# Reading a binder interface on a phage tail tube protein

The target is gp19, a phage tail tube protein from Halobacteria; the sequence shown may be one domain of it.

Target sequence: MTAAGSDPYGAHRFRVRCDALPKLGLSEVRGLSVAVESPTRDESEPEPRRPDAGGRGRRRRKRSGPRPRPRPRSPSRRETSSPPLELRRGVTDDRSLWAWFRAWVDGETTPQDVRICLLDATGEPVRGWVCRAATPVRWTGPHLVADAAAVATESLELTHEGIDAVTDLDECAD

Starting binder sequence: MLENLELLYLEILAAPSEDPNTYRGIAYFYDYEKDKEVEYYAFIDKKAEEPKLLGIYRGDELIRFN

Computed backbone of the complex, before any changes:
């Protein structure tokens, strides 16, 4: 028999905290991903580029146009991008996702850090992330279908300024 | 409400609305005459505690629901 501590868990136990939301359970968080943006493809050629006789035009058809301005070393080859964060839950009598959306559209809130923490089988945080300065952009209501197997859910999509890993797990304390 | 349309779900957008009493959204319906899903720009009541579809635009026609 496997001991409980040896099970590959954590992915189904998580906590989301944000000042705009009460402590509530979510069924799913999507969009917690980070892609490293490559330098522009036009600048990634391993060989020295041709001397400036032209750059990339707006039409992108010819490469003989004016050379783009010299590429400074990008402030970061580690620039990143993420899809919107999506918080999903089963429909309950709790309306806090809708309430946050309303408050944001009505100018009653400011951007919020959203902390997402993965928990072990005993409920202790083991990993965490912060989506910085998140703001609502879309609320999606339950999809009303006659399929009794479908779980009615609602979701809130958030745009944000990036994701940082939590380095001090005390920040994930409930 | 139109007899051949069944509401499937709503999306409500954080876009500015010209009407201070509504949010802008999209209402998704199943259209039993066309046997397909259709969508319309919609307006949603700001004053309700829950999202409430007030009406849709079908082309230039404004259709209000009870």
């Amino acid at each position: 028999m496997t001991a409980a501590g040896s099970d590959p868990y954590g992915a189904h136990r998580f906590r989301v905290r944000c000042d705009a939301l009460p402590k509530l359970g979510l069924s799913e968080v999507r969009g917690l991903s980070v892609a490293v943006e490559s330098p522009t493809r036009d600048e990634s050629e391993p060989e020295p580029r041709r001397p400036d006789a032209g750059g990339r035009g707006r039409r992108r058809r010819k490469r003989s146009g004016p050379r783009p301005r010299p590429r400074p070393r990008s402030p970061s080859r580690r620039e990143t991008s993420s899809p919107p964060l999506e918080l999903r839950r089963g429909v309950t009598d709790d309306r806090s996702l809708w309430a946050w959306f309303r408050a944001w559209v009505d100018g009653e809130t400011t951007p919020q850090d959203v902390r997402i923490c993965l928990l072990d089988a005993t409920g202790e945080p083991v990993r965490g992330w912060v989506c910085r300065a998140a703001t609502p952009v879309r609320w999606t209501g339950p999809h009303l279908v006659a399929d009794a197997a479908a779980v009615a859910t609602e979701s809130l999509e958030l745009t944000h300024e990036g994701i940082d890993a939590v380095t001090d797990l005390d920040e994930c304390a409930d | 409400m139109l007899e051949n349309l069944e509401l499937l779900y709503l999306e409500i957008l954080a876009a500015p609305s010209e009407d201070p009493n509504t949010y802008r959204g999209i209402a998704y319906f199943y259209d039993y005459e066309k046997d397909k899903e259709v969508e319309y720009y919609a307006f949603i009541d700001k004053k309700a505690e829950e999202p409430k579809l007030l009406g849709i635009y079908r082309g230039d026609e404004l259709i209000r629901f009870n």

Every structure and every outcome below is computed, and none has been measured.

## The first strand and the loops near it

What happens when three larger side chains and one smaller one enter together, as Y9T+A14L+K47Y+E49Y? On the binder's first strand, Y9 lies against the target's T140 and H143. In the loops, A14 rests on F101 and V137 and pairs backbone to backbone with V137, E49 makes a backbone hydrogen bond to W98, and K47 has no lasting contact. The variant is far inferior by the score, and the starting design stays the running best. The model yields no trustworthy pose, so no contact can be blamed; leucine may simply be too large for alanine's place.

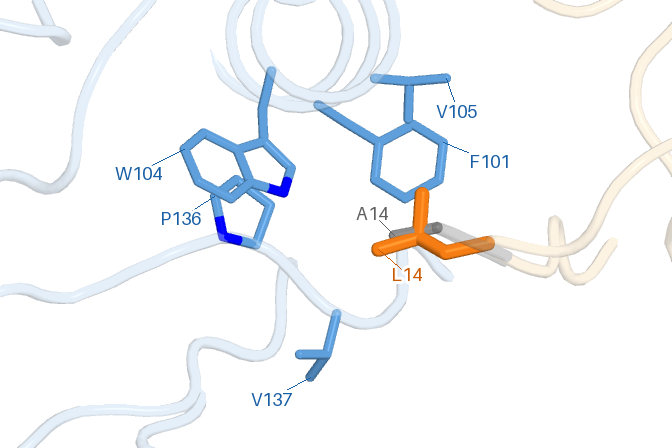
A14L with the old side chain in gray, the new one in orange and the target's F101, W104, V105, P136 and V137 in blue. Throughout, dashed lines are the polar contacts of just the one model drawn; a bond that most other predictions lack is treated as absent in the text.

Can the same region turn more polar, with L7S+Y9Q+L13S+E50Q? In the running best, strand residue L7 just grazes the target's L144, L13 lies on R138, and loop residue E50 forms a salt bridge with R95. By the score, the variant is level with the running best, which is kept. Q9 still covers T140 and H143, and its side chain adds a hydrogen bond to the backbone of G141. Q50 stays on R95 but, being neutral, gives up the salt bridge. Gains and losses may roughly cancel.

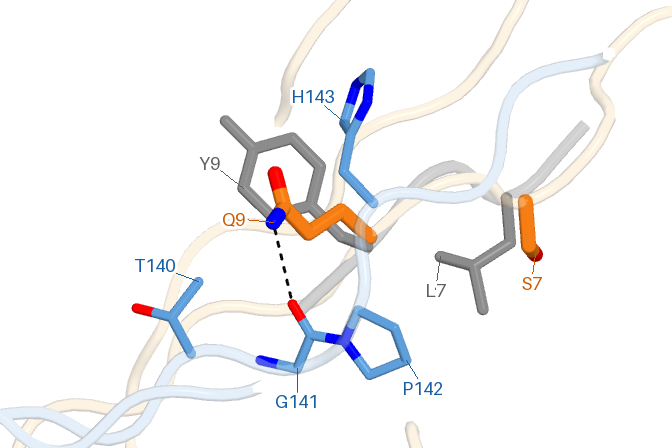
Y9Q and L7S, with the target's T140, G141, P142 and H143.

What if charge moves around on that strand, with L7M+L8K+E11Y+E50M? L8 pairs backbone to backbone with the target's L144, while E11 packs against R138 and T140 and forms a salt bridge with R138. The modelled interaction gets much weaker, and the running best is unchanged. No reliable pose emerges. Two acids facing target arginines are gone, which may hurt, though the four substitutions can't be separated.

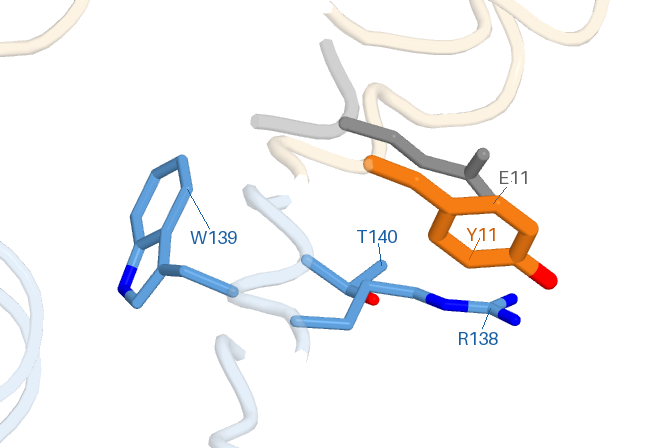
E11Y, with the target's R138, W139 and T140.

So what does E11 contribute by itself? E11N tests it, keeping a polar side chain but removing the charge. This variant is inferior by the score, and E11 is retained. N11 still packs on the target's R138 and T140 and gains a hydrogen bond to T140, but the salt bridge with R138 is lost. A neutral side chain can't replace that charge pairing, which probably accounts for the drop.

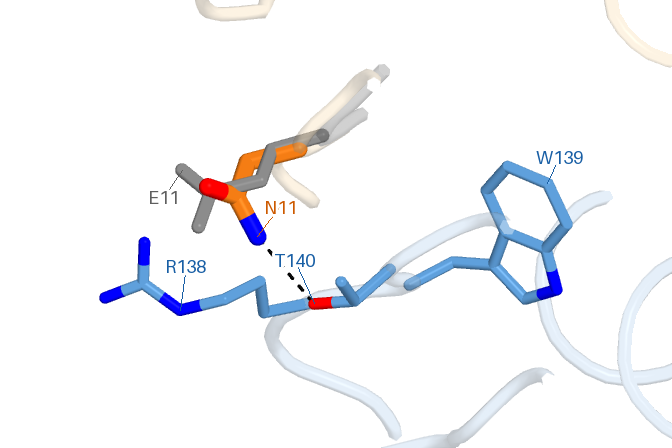
E11N, with the target's R138, W139 and T140.

## The fourth strand, and the first strand again

Can a residue that touches nothing on the target matter? Y57 sits on the binder's fourth strand without a steady target contact, and Y57R gives it a positive charge. The variant is superior by the score and becomes the running best, so R57 is carried forward. R57 doesn't touch the target either. Elsewhere, E49 now forms a salt bridge with the target's R95, but the contacts don't show how position 57 would cause this.

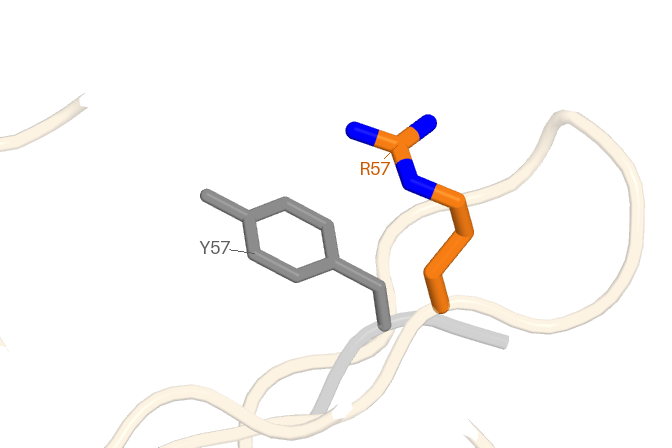
Y57R, with no target residue close enough to be drawn.

Do the two loop acids and E11 tolerate losing their charge, while L8 becomes aromatic, in L8Y+E11A+E49I+E50S? L8 offers its backbone to the target's L144, E11 pairs with R138, and both E49 and E50 pair with R95; E49 also makes backbone hydrogen bonds to R95 and W98. The modelled interaction gets far weaker, and the running best holds. With no dependable pose, the likeliest reading is the loss of three negative charges near target arginines.

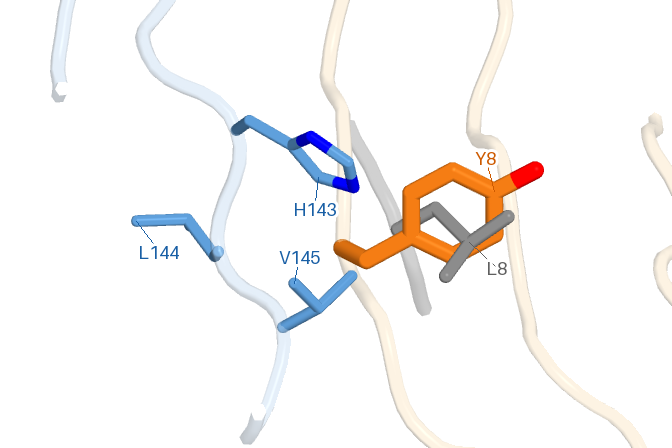
L8Y, with the target's H143, L144 and V145.

And if those acids stay, while the strand and P51 change through E6Y+L8Y+L10N+P51K? E6 has no steady contact. L8 and L10 pair through their backbones with the target's L144 and G141, and loop residue P51 packs on W98 and W139. By the score this variant is far inferior, so nothing is carried forward. The pose can't be trusted, and the contacts leave the cause open among four substitutions.

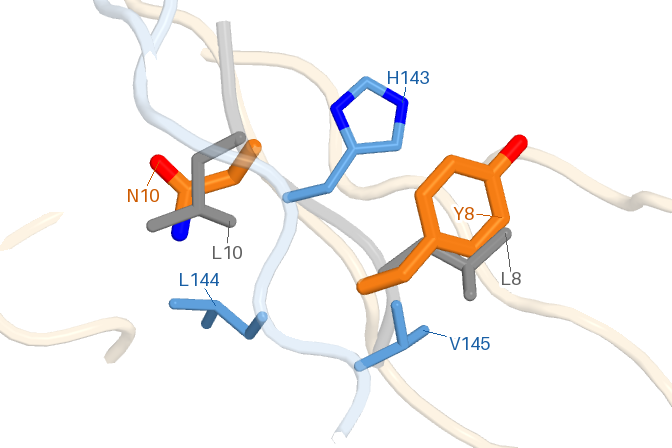
L8Y and L10N, laid onto the earlier design's pose, with the target's H143, L144 and V145.

Would a polar side chain suit position 13, where L13 lies against the target's arginine R138? L13N asks this alone. The modelled interaction gets weaker, and L13 stays. N13 does make a hydrogen bond to R138, yet E11 loses its salt bridge with R138, E49 loses its own with R95, and Y23 loses a hydrogen bond to R102. One neutral polar contact seems not to make up for those losses.

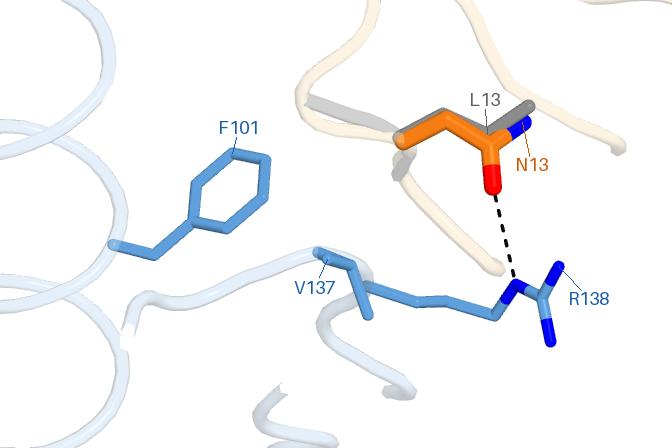
L13N, with the target's F101, V137 and R138.

## Position 13, strand 2 and the middle of strand 1

What if position 13 carries a full negative charge instead? N4H+L13E+I26T+L62V does this while changing three residues that have no steady target contact: N4 in a loop, I26 on strand 2 and L62 on strand 5. The variant is superior by the score, becomes the running best, and passes on all four substitutions. E13 forms a salt bridge with the target's R138, and Y23 now also packs on D106. The salt bridges of E11 and E49 disappear. Opposite charges at E13 and R138 plausibly help, but the other three substitutions may share the credit.

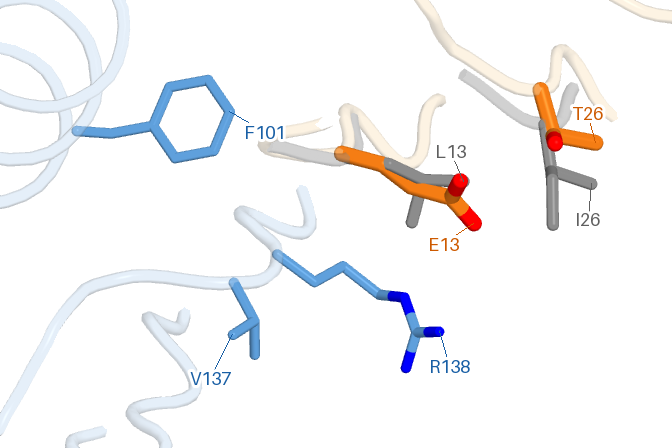
L13E and I26T, with the target's F101, V137 and R138.

Now that E13 is in place, can the acids be shortened and the aromatic removed, with E11H+E13D+Y23L+E50D? On strand 2, Y23 packs on the target's W98, R102, V105 and D106 and makes a hydrogen bond to D106. The result is far inferior by the score, and the running best stands. D13 and D50 keep their salt bridges with R138 and R95, and H11 still covers R138 and T140. L23 packs on W98, F101 and V105 but has no hydroxyl to bond with D106, a likely part of the cost.

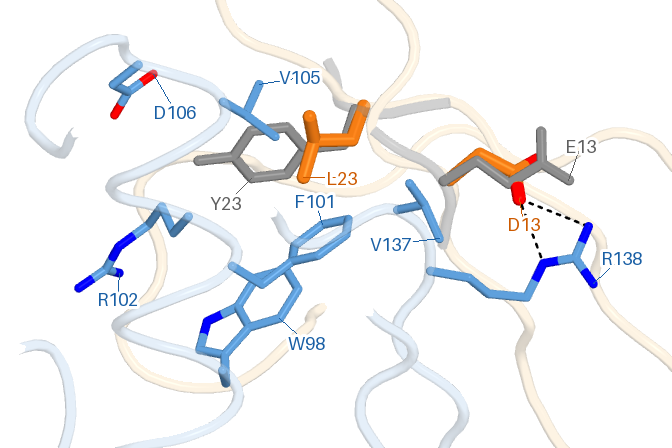
Y23L and E13D, with the target's W98, F101, R102, V105, D106, V137 and R138.

Does a small trim on strand 3 register at all? A42 has no steady target contact, and A42G removes only a methyl group. The score hardly separates this variant from the running best, and A42 remains. G42 touches nothing on the target either, which fits so quiet a result.

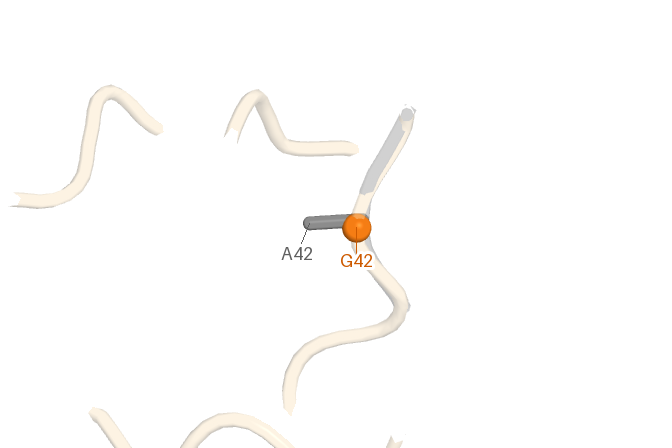
A42G, with no target residue close enough to be drawn.

If a residue meets the target through its backbone, is its side chain free to change? L10 pairs backbone to backbone with the target's G141, and L10N changes only the side chain. The modelled interaction gets much weaker, and L10 is kept. N10 retains the same backbone pairing, so the contacts don't explain the loss. Perhaps the greasy side chain is needed within the binder itself, where a polar one fits poorly.

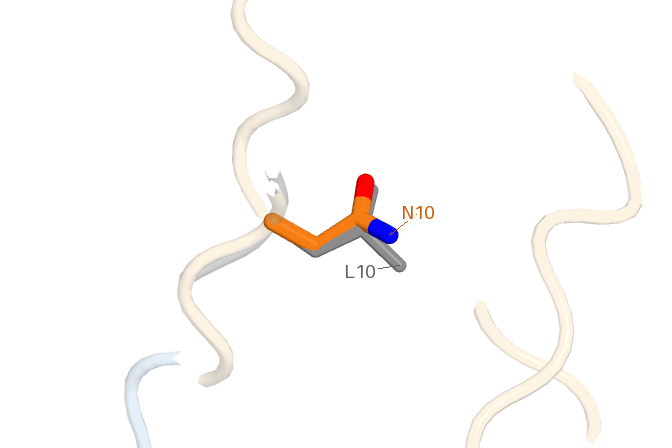
L10N, with no target residue close enough to be drawn.

## The P51 loop, Y23 and the strand's end

Two tryptophans of the target, W98 and W139, lie against P51. Would an aromatic partner serve them better, as in P51Y? By the score the variant is inferior, and the proline stays. Y51 still packs on both tryptophans, but Y23 loses its packing on R102 and D106 and its hydrogen bond to D106. The larger ring may disturb its neighbor's fit.

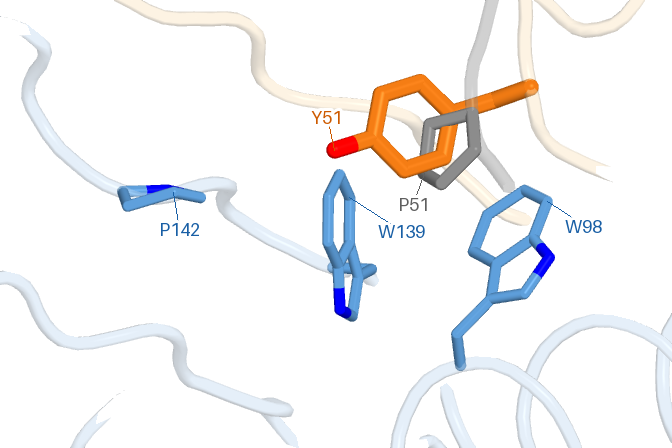
P51Y, with the target's W98, W139 and P142.

Could Y23 itself be larger? L2D+Y23W+A27L+E49G tries tryptophan there, alongside changes at L2 and A27, which have no steady target contact, and at E49, whose backbone bonds to the target's W98. The variant is far inferior by the score, and the running best is untouched. The model settles on no credible pose. Tryptophan lacks tyrosine's hydroxyl, which may matter, but the substitutions aren't isolated.

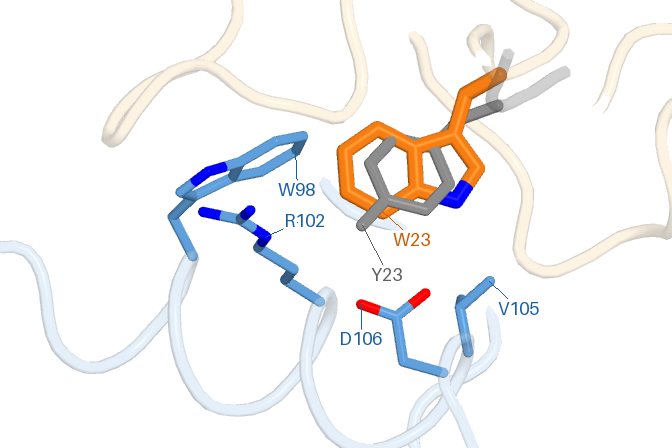
Y23W, with the target's W98, R102, V105 and D106.

Does L2 matter by itself? L2P changes this loop residue near the binder's start, which has no steady target contact. The modelled interaction is about as strong as before, and L2 stays. P2 makes no steady contact either, so the interface offers no reason for a shift.

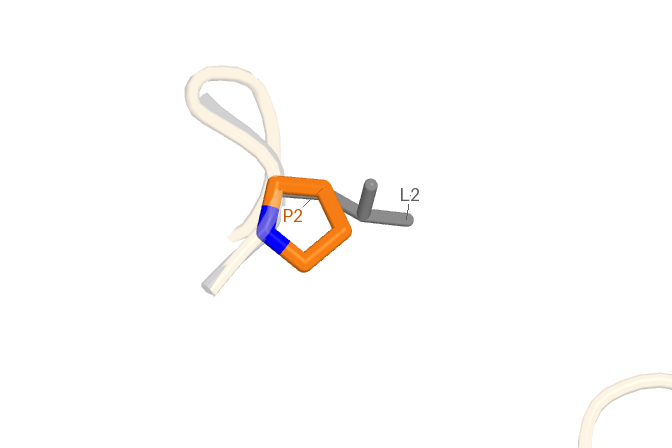
L2P, with no target residue close enough to be drawn.

How much room is there beside A14, and does P51 accept a charge? L8H+A14W+K46G+P51D asks both at once. A14 sits on the target's F101 and V137, P51 on W98 and W139, L8 pairs with L144 through its backbone, and K46 only brushes R102 and D106. The modelled interaction gets far weaker, so the running best survives. Again the pose is unreliable; tryptophan's bulk at position 14 is one plausible problem among several.

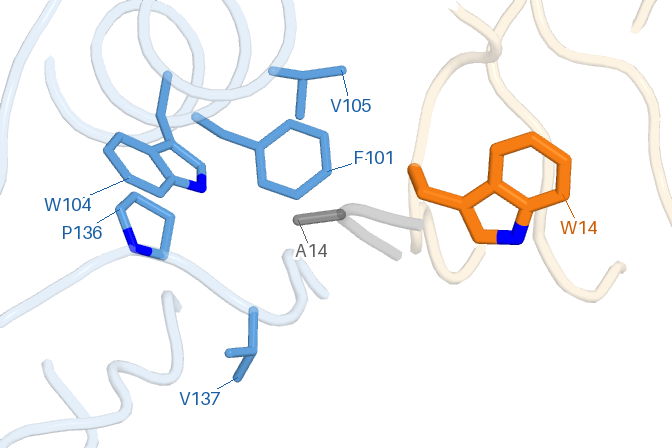
A14W, laid onto the earlier design's pose, with the target's F101, W104, V105, P136 and V137.

What if positive charge is placed at both A14 and Y23, in L8D+Y9H+A14K+Y23K? The running best has A14 against the target's F101 and V137, Y23 against W98, R102, V105 and D106, Y9 against T140 and H143, and L8 paired with L144. By the score, the variant is far inferior and isn't adopted. No pose is firm enough to interpret, though lysine is a poor match for greasy F101 and V137.

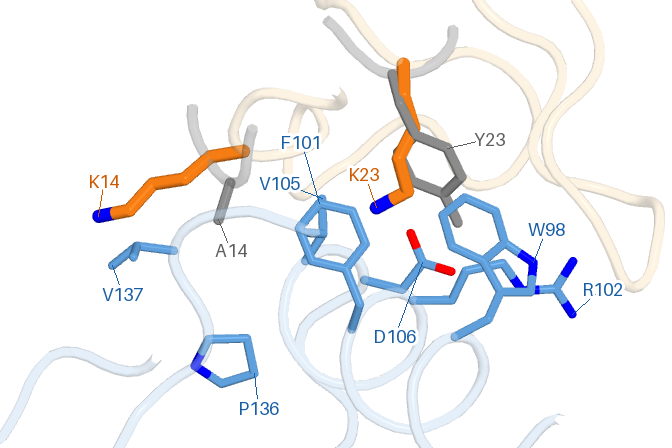
A14K and Y23K, laid onto the earlier design's pose, with the target's W98, F101, R102, V105, D106, P136 and V137.

Finally, can rings and greasy contacts replace charge, with L10Q+E13Y+E50L+P51Y? L10 pairs with the target's G141, E13 and E50 hold R138 and R95 by salt bridges, and P51 covers W98 and W139. The modelled interaction gets much weaker, and the running best remains. Q10 keeps its backbone pairing, Y13 packs on R138 and Y51 on both tryptophans. But L50 scarcely meets R95, and Y23 again loses its hydrogen bond to D106. Losing two acids opposite arginines probably contributes, even though E11 regains its salt bridge with R138.

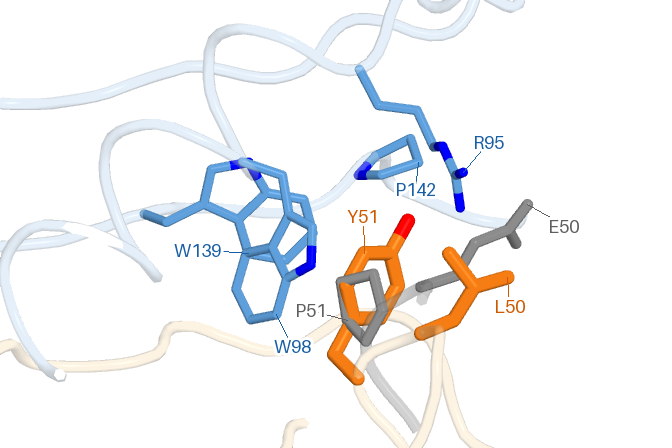
P51Y and E50L, with the target's R95, W98, W139 and P142.

The overall best is therefore the starting design with Y57R+N4H+L13E+I26T+L62V, far superior to the start by the score.

Final binder sequence: MLEHLELLYLEIEAAPSEDPNTYRGTAYFYDYEKDKEVEYYAFIDKKAEEPKLLGIRRGDEVIRFN

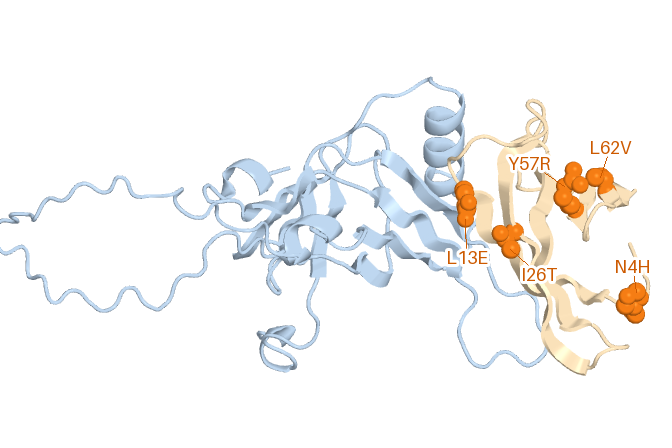
The whole final complex, with the target in pale blue, the binder in pale orange and the side chains that differ from the start as orange spheres.

## What this target wants from a binder

The predictions favor a first strand that runs along the target's 137 to 144 stretch, with L8, L10, I12 and A14 pairing through their backbones. Position 10 should stay greasy: asparagine alone is costly there even with the pairing intact. I12, which packs on W98, F101 and W139, is never varied, so its needs remain untested.

Near R138 and R95, the predictions favor acids. E11N loses ground by itself, and glutamate at 13 arrives with a gain where asparagine alone does not, though three other substitutions come with it. E50 suits R95, but its exact worth isn't isolated.

At 23, tyrosine offers both a ring and a hydroxyl for D106; leucine, tryptophan and lysine appear only in losing combinations. At 51, compact proline is favored over tyrosine. A14 probably wants to stay small, again judged only from combinations.

Away from the contacts, A42G and L2P change little, while Y57R helps for reasons the interface doesn't reveal. What to avoid, then, is neutralizing the acids opposite arginines, putting a polar side chain at 10, and crowding the loop beside Y23.